# Minibinder variants against a Paenibacillaceae MpsC domain protein

The target is the Na+-translocating membrane potential-generating system MpsC domain-containing protein from Paenibacillaceae.

Target sequence: MMIAKGNEMTELKKLLSRFYNEVNKEIYGFGVNQLKISIEDNIIHFLVKHQRIVALKALELRHASTKLAVDHALHSEFKLRFLEKVEAETDLKVVSILRDYDPSTEWASTLAILE

Starting binder: DEDEDDEDELVAIFAARLAAIQRNGGDLNELIVLAGEVLQFVFNNAGSGDPSMRRIYREVTSREHLEDLAETFTFDEIVQLIELLLRLGRRRAQ

Predicted starting complex, target first:
Amino acid sequence: MMIAKGNEMTELKKLLSRFYNEVNKEIYGFGVNQLKISIEDNIIHFLVKHQRIVALKALELRHASTKLAVDHALHSEFKLRFLEKVEAETDLKVVSILRDYDPSTEWASTLAILE
Amino acid sequence: DEDEDDEDELVAIFAARLAAIQRNGGDLNELIVLAGEVLQFVFNNAGSGDPSMRRIYREVTSREHLEDLAETFTFDEIVQLIELLLRLGRRRAQ
Repeated sequence: MMIAKGNEMTELKKLLSRFYNEVNKEIYGFGVNQLKISIEDNIIHFLVKHQRIVALKALELRHASTKLAVDHALHSEFKLRFLEKVEAETDLKVVSILRDYDPSTEWASTLAILE
Repeated sequence: DEDEDDEDELVAIFAARLAAIQRNGGDLNELIVLAGEVLQFVFNNAGSGDPSMRRIYREVTSREHLEDLAETFTFDEIVQLIELLLRLGRRRAQ
């Protein structure tokens, strides 16, 4: 069966954008700019540029092990809170979330894989 | 019945200690002790399931690493790190 995607896709992207911004503000203290959401098949891709947290800028060159540990904790918490919002407010079932951040360019990529 | 609000209570205790350190003249040694406790708290809660991350978490909370942190960063930078970590450790209200 063909699934109609026009208005439903736009509304889903608005909802996902709200979840993303809410979680980002809870964890990093800021919403995001330039958030692009692409949905194809069972894959949702979030592409966003956001500022490096001030405390973490100081860690980047001088304390690599601490930076790694803090970044891992940040990414783990983002995934958890984002998953909670999606599952509380939508029928979507998320199988996996992959996330990476390039501090030199401030681009973040998040890939959500659905059932 | 298990009460899972202990984490929020501990975050509040850490925040109160941070404020007291700042009011009482900003002793860097007390701040570093607090940073170590907050780091350990956050990493214990966030590090489930990945053995390699548990080793890294233990390394970065060791006395040697915390002393290096104290030599590398200003008081204010460590305060900002603690504030970030407390935000990360706080859970959404039920």

All structures and changes in binding described here were predicted, and none was measured.

Variant 1. Asn45Leu + Gly47Asp + Thr72Asp was applied to the starting binder. Only Thr72, in helix 4, had steady contacts, resting against target Arg62 and His63. Predicted binding was improved, and this became the current lead. Asp72 hydrogen-bonded to target His63 as binder Asp68 let go of it, and binder Leu85 reached target Val70. An acid plausibly suited this basic loop, although its contribution was not isolated.

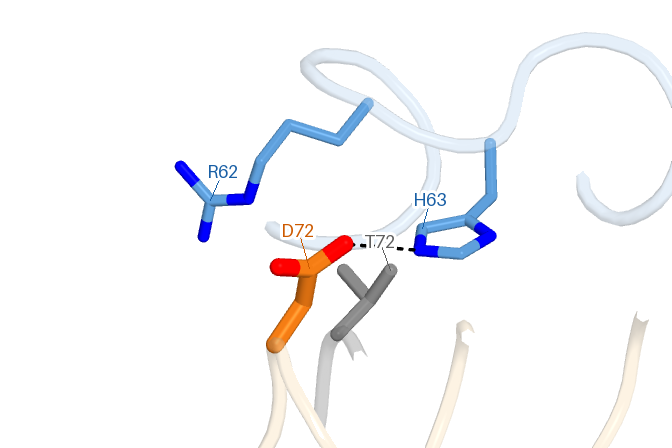
Thr72Asp beside target Arg62 and His63, with the old side chain gray, the new one orange and target residues blue. The close-ups each come from a single predicted structure, whose polar contacts are dashed; a bond that most other predictions lack is treated as absent in the text.

Variant 2. Leu85Gln + Arg90Gln + Arg92Lys altered the binder's C-terminal end. Leu85 had packed against target Val70, the backbone of Arg90 had hydrogen-bonded to target Arg81, and Arg92 had no lasting contact. Predicted binding fell sharply, leaving no reliable model of the complex. A polar amide was probably a poor partner for valine.

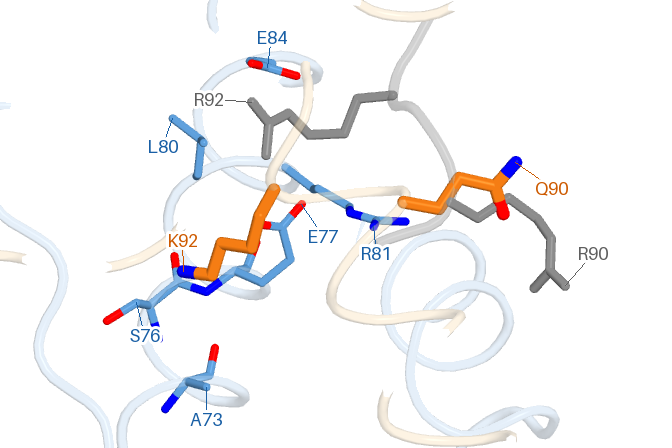
Arg92Lys and Arg90Gln, overlaid on the lead's pose, near target Glu77, Arg81 and Glu84.

Variant 3. In Phe43Val + Gln80Leu + Ala93His, the binder's Phe43 had covered target Ala69, Gln80 had grazed target Val54 and Ala55, and Ala93 had been free. The result was a large reduction in predicted binding, with no dependable placement. Valine may have been too short to reach the small alanine from helix 2.

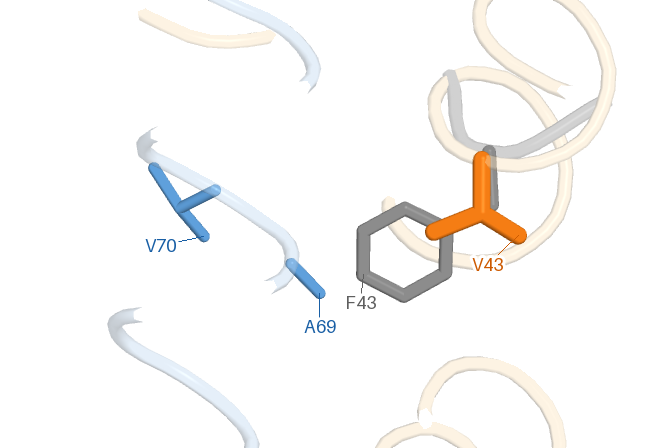
Phe43Val opposite target Ala69 and Val70.

Variant 4. Met53Lys + His65Thr + Leu88Arg replaced three contacting binder residues. Met53 had leaned on target His72, His65 had hydrogen-bonded to target Thr66, and Leu88 had nestled among target Ile27, Ala73, Leu74 and Glu77. Predicted binding was greatly reduced, and the pose became uncertain. Burying arginine in a largely nonpolar site was one likely cost.

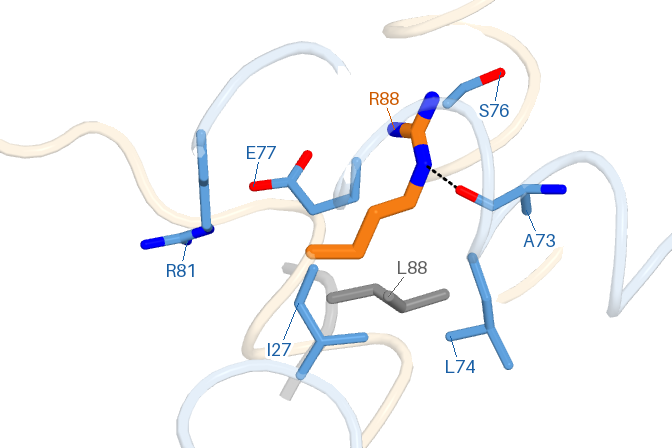
Leu88Arg among target Ile27, Ala73, Leu74 and Glu77.

Variant 5. Asp1Ser + Glu2Ala + Asp27Thr removed three binder acids, none in steady contact with the target. Predicted binding improved, making this the current lead. The new residues formed no steady contacts either, so the interface did not explain the gain.

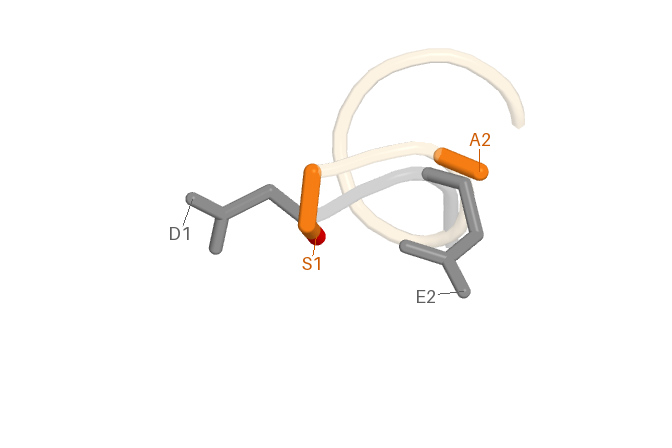
Asp1Ser and Glu2Ala, with no target residue close enough to draw.

Variant 6. Leu69Tyr + Leu84Ser + Ala93Arg changed binder Leu69, which had touched target His63, Leu84, which had lain against target Tyr28, Leu56 and Leu74, and the unengaged Ala93. A steep drop in predicted binding followed, without a credible pose. Serine may have left a gap, or tyrosine may have crowded the target loop.

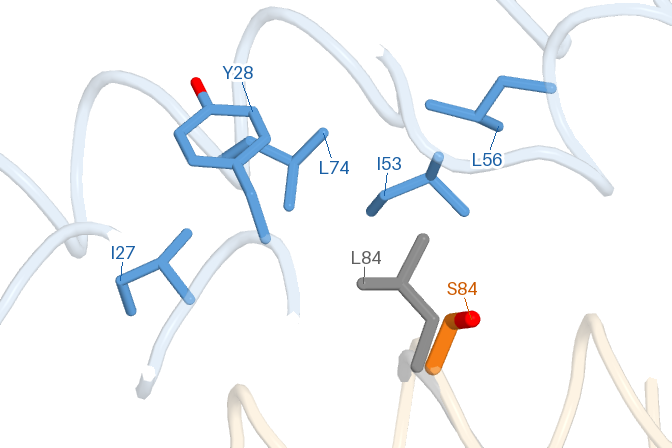
Leu84Ser near target Tyr28, Leu56 and Leu74.

Variant 7. Phe73Leu + Leu84Gln + Arg92Pro involved binder Phe73, which had spanned target Ala58, Leu59 and His63, Leu84 in its nonpolar patch, and the free Arg92. Predicted binding was improved, and all three were carried into the current lead. Leu73 retained target Leu59, Pro92 met target Glu26, and Gln84 packed against target Ile53 while hydrogen-bonding to the backbone of Ala55. Binder Arg91 also gained a salt bridge to target Glu84. Glutamine perhaps offered a combination of reach and polarity that serine lacked.

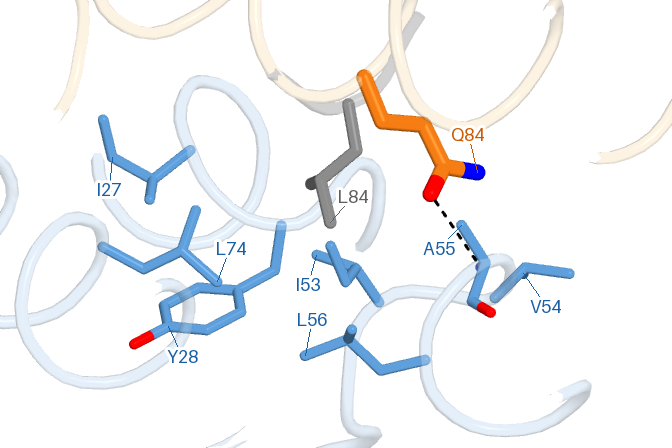
Leu84Gln beside target Ile53, Ala55 and Leu56.

Variant 8. Before Met53Asp + Leu81Ile + Arg91Val, binder Met53 had touched target His72, Leu81 had touched target Ala55, and Arg91 had formed salt bridges with target Glu77 and Glu84. Predicted binding was reduced. Ile81 added target Leu59, but Asp53 and Val91 held no steady contacts. The lost packing and charge pairs probably outweighed the gains.

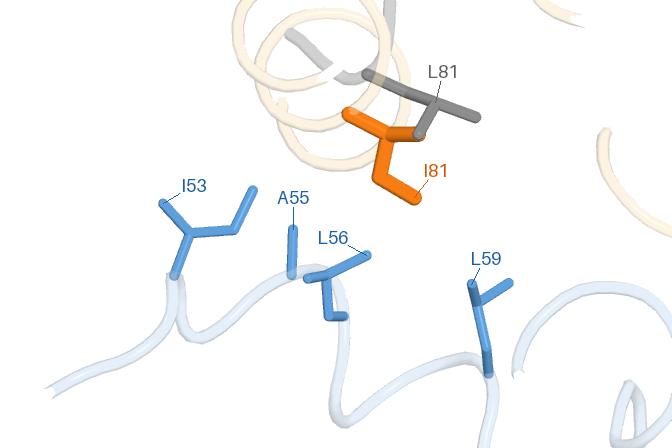
Leu81Ile near target Ala55 and Leu59.

Variant 9. Asp8Asn + Ile56Arg + Val60Ile paired a noncontacting binder position with two in helix 3. Ile56 had brushed target Ser65, Leu68 and Ala69, and Val60 had sat against target Ser65 and Thr66. This variant showed reduced predicted binding. Ile60 kept both partners, while Arg56 only skimmed target Ser65. So small a change in contacts left the cause unclear.

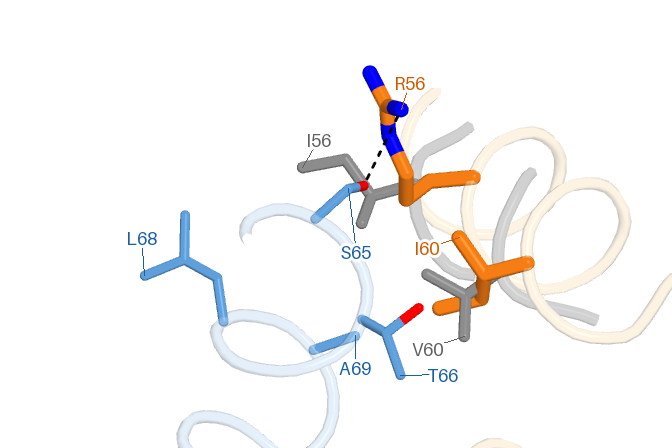
Val60Ile and Ile56Arg facing target Ser65, Thr66, Leu68 and Ala69.

Variant 10. Phe14Ser + Val33Ala + Val60Ile combined the same helix 3 replacement with two at binder residues that had no steady target contact. Predicted binding was much reduced. Ile60 again kept its partners, but binder Tyr57 lost its hydrogen bond to target His72, and Arg91 its salt bridge to target Glu77. Shrinking two hydrophobic residues in helices 1 and 2 may have loosened the binder's fold.

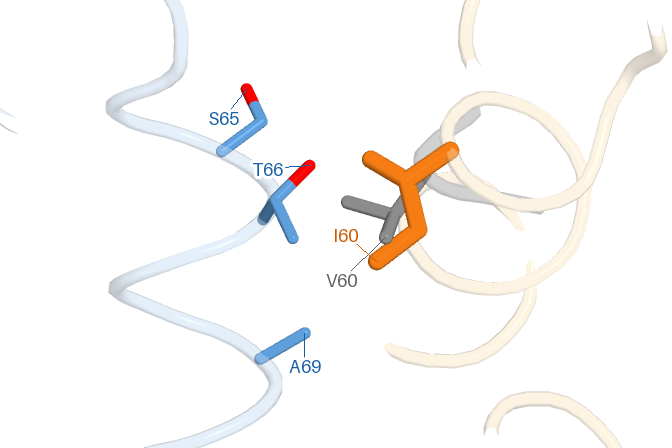
Val60Ile beside target Ser65, Thr66 and Ala69.

Variant 11. Val42Ile + Asp72Arg + Leu73Lys altered binder Val42, just within reach of target Ala73, and Leu73, which had packed against target Leu59. Asp72 had by then paired with both target Arg62 and His63. Predicted binding dropped heavily, and no trustworthy pose emerged. Two new positive charges near target Arg62 probably turned attraction into repulsion.

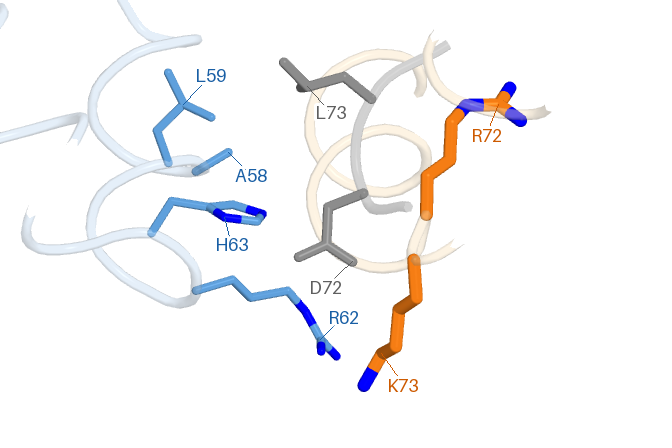
Asp72Arg and Leu73Lys near target Leu59, Arg62 and His63.

Variant 12. Val60Ile + Leu81Phe + Arg91Tyr enlarged the binder residues on target Ser65 and Thr66 and on Ala55, and replaced the arginine bridging target Glu77 and Glu84. The loss in predicted binding was large, with no convincing complex. Tyrosine could not supply those salt bridges, and added bulk may have compounded the problem.

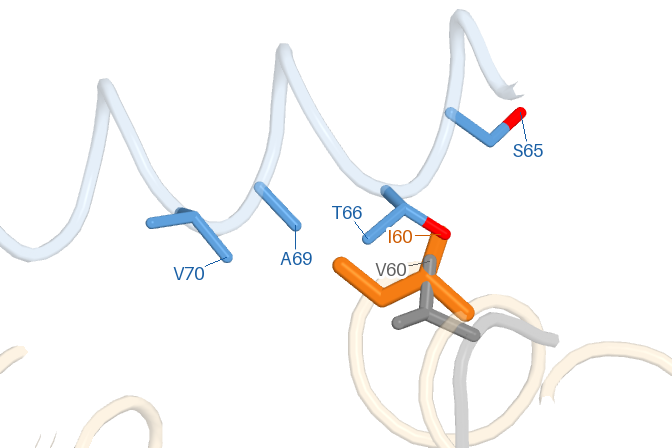
Val60Ile, overlaid on the lead's pose, near target Ser65 and Thr66.

Variant 13. In Asp68Gly + Glu77Asp + Leu88Ile, binder Asp68 and Glu77 had only grazed target His63 and Ala58, respectively, while Leu88 had packed against target Ala73, Leu74 and Glu77. Predicted binding was reduced. Ile88 kept those partners and the other two stayed marginal, so contacts gave no clear explanation. Glycine and isoleucine may have favored their helices less than the residues they replaced.

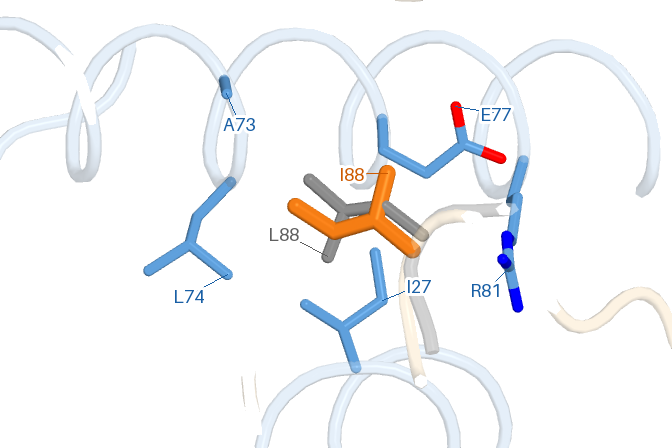
Leu88Ile among target Ala73, Leu74, Glu77 and Arg81.

Variant 14. Leu69Ile + Asp72Ser + Leu81Phe changed binder Leu69, on target Leu59 and His63, Asp72, on target Arg62 and His63, and Leu81, on target Ala55. Again predicted binding declined. Ile69 traded target Leu59 for Thr66, and Phe81 added target Val70. Ser72 kept the hydrogen bond to target His63 but lost the salt bridge to Arg62, suggesting that the charge mattered.

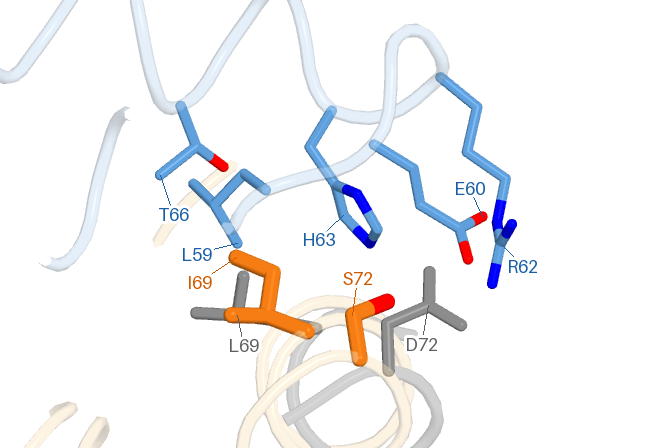
Asp72Ser and Leu69Ile near target Leu59, Arg62, His63 and Thr66.

Variant 15. Ala46Tyr + Glu77Lys + Leu85Gln replaced binder Ala46, which had sat against target Ala73, Glu77, at the fringe of target Ala58, and Leu85, on target Val70. Predicted binding was strongly reduced, and the binder could not be placed with confidence. Tyrosine may not have fitted the alanine's space, and Leu85Gln had accompanied a similar loss in variant 2.

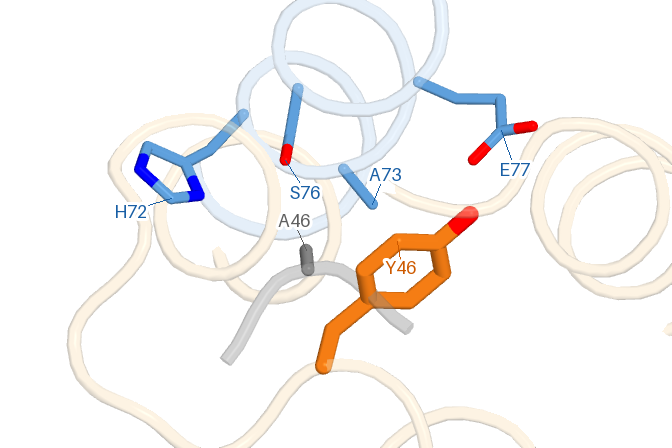
Ala46Tyr, overlaid on the lead's pose, near target His72, Ala73 and Ser76.

Variant 16. Asp72Arg + Arg87Lys + Gly89Ala reversed the binder charge facing target Arg62 and His63. The backbone of binder Arg87 had hydrogen-bonded to target Arg81, which Gly89 had lightly touched. A large fall in predicted binding left no reliable pose. Repulsion from target Arg62 was again plausible, though alanine might also have disturbed the end of helix 5.

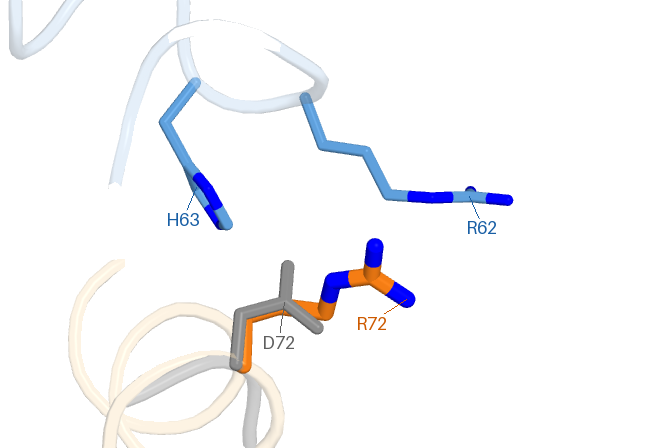
Asp72Arg facing target Arg62 and His63.

The best design was variant 7, which included the replacements from variants 1 and 5. Its predicted binding was greatly improved over the start, with a confidently modelled interface.

Final binder: SADEDDEDELVAIFAARLAAIQRNGGTLNELIVLAGEVLQFVFNLADSGDPSMRRIYREVTSREHLEDLAEDLTFDEIVQLIEQLLRLGRRPAQ

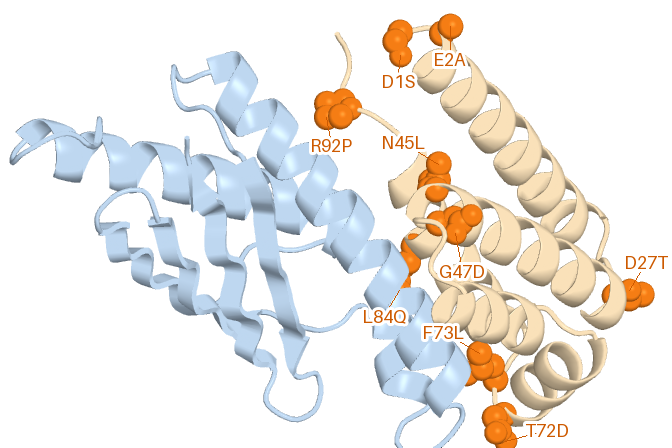
The final complex, with the target pale blue, the binder pale orange and side chains that differ from the start as orange spheres.

Because replacements always came in threes, the preferences at single positions remained inferences. The predictions favored a nonpolar center, with binder Phe43 and Leu85 on target Val70, a small Ala46 on target Ala73, and Leu88 against target Ala73 and Leu74. Binder Met53 and Tyr57 engaged target His72, and Val60 covered target Ser65 and Thr66. Binder leucines 69, 73 and 81 lay along the target stretch from Ala55 to His63, where binder Gln84 added a hydrogen bond to the target backbone.

At the edges, the predictions favored complementary charge: an acid at binder position 72 for target Arg62 and His63, and arginine at 91 for target Glu77 and Glu84. The binder backbone at 87, 88 and 90 held target Arg81. The predictions argued against positive charge at binder 72, 73 or 88, a polar residue at 85, extra bulk at 46, 60 or 81, and smaller side chains at 14, 33 or 43.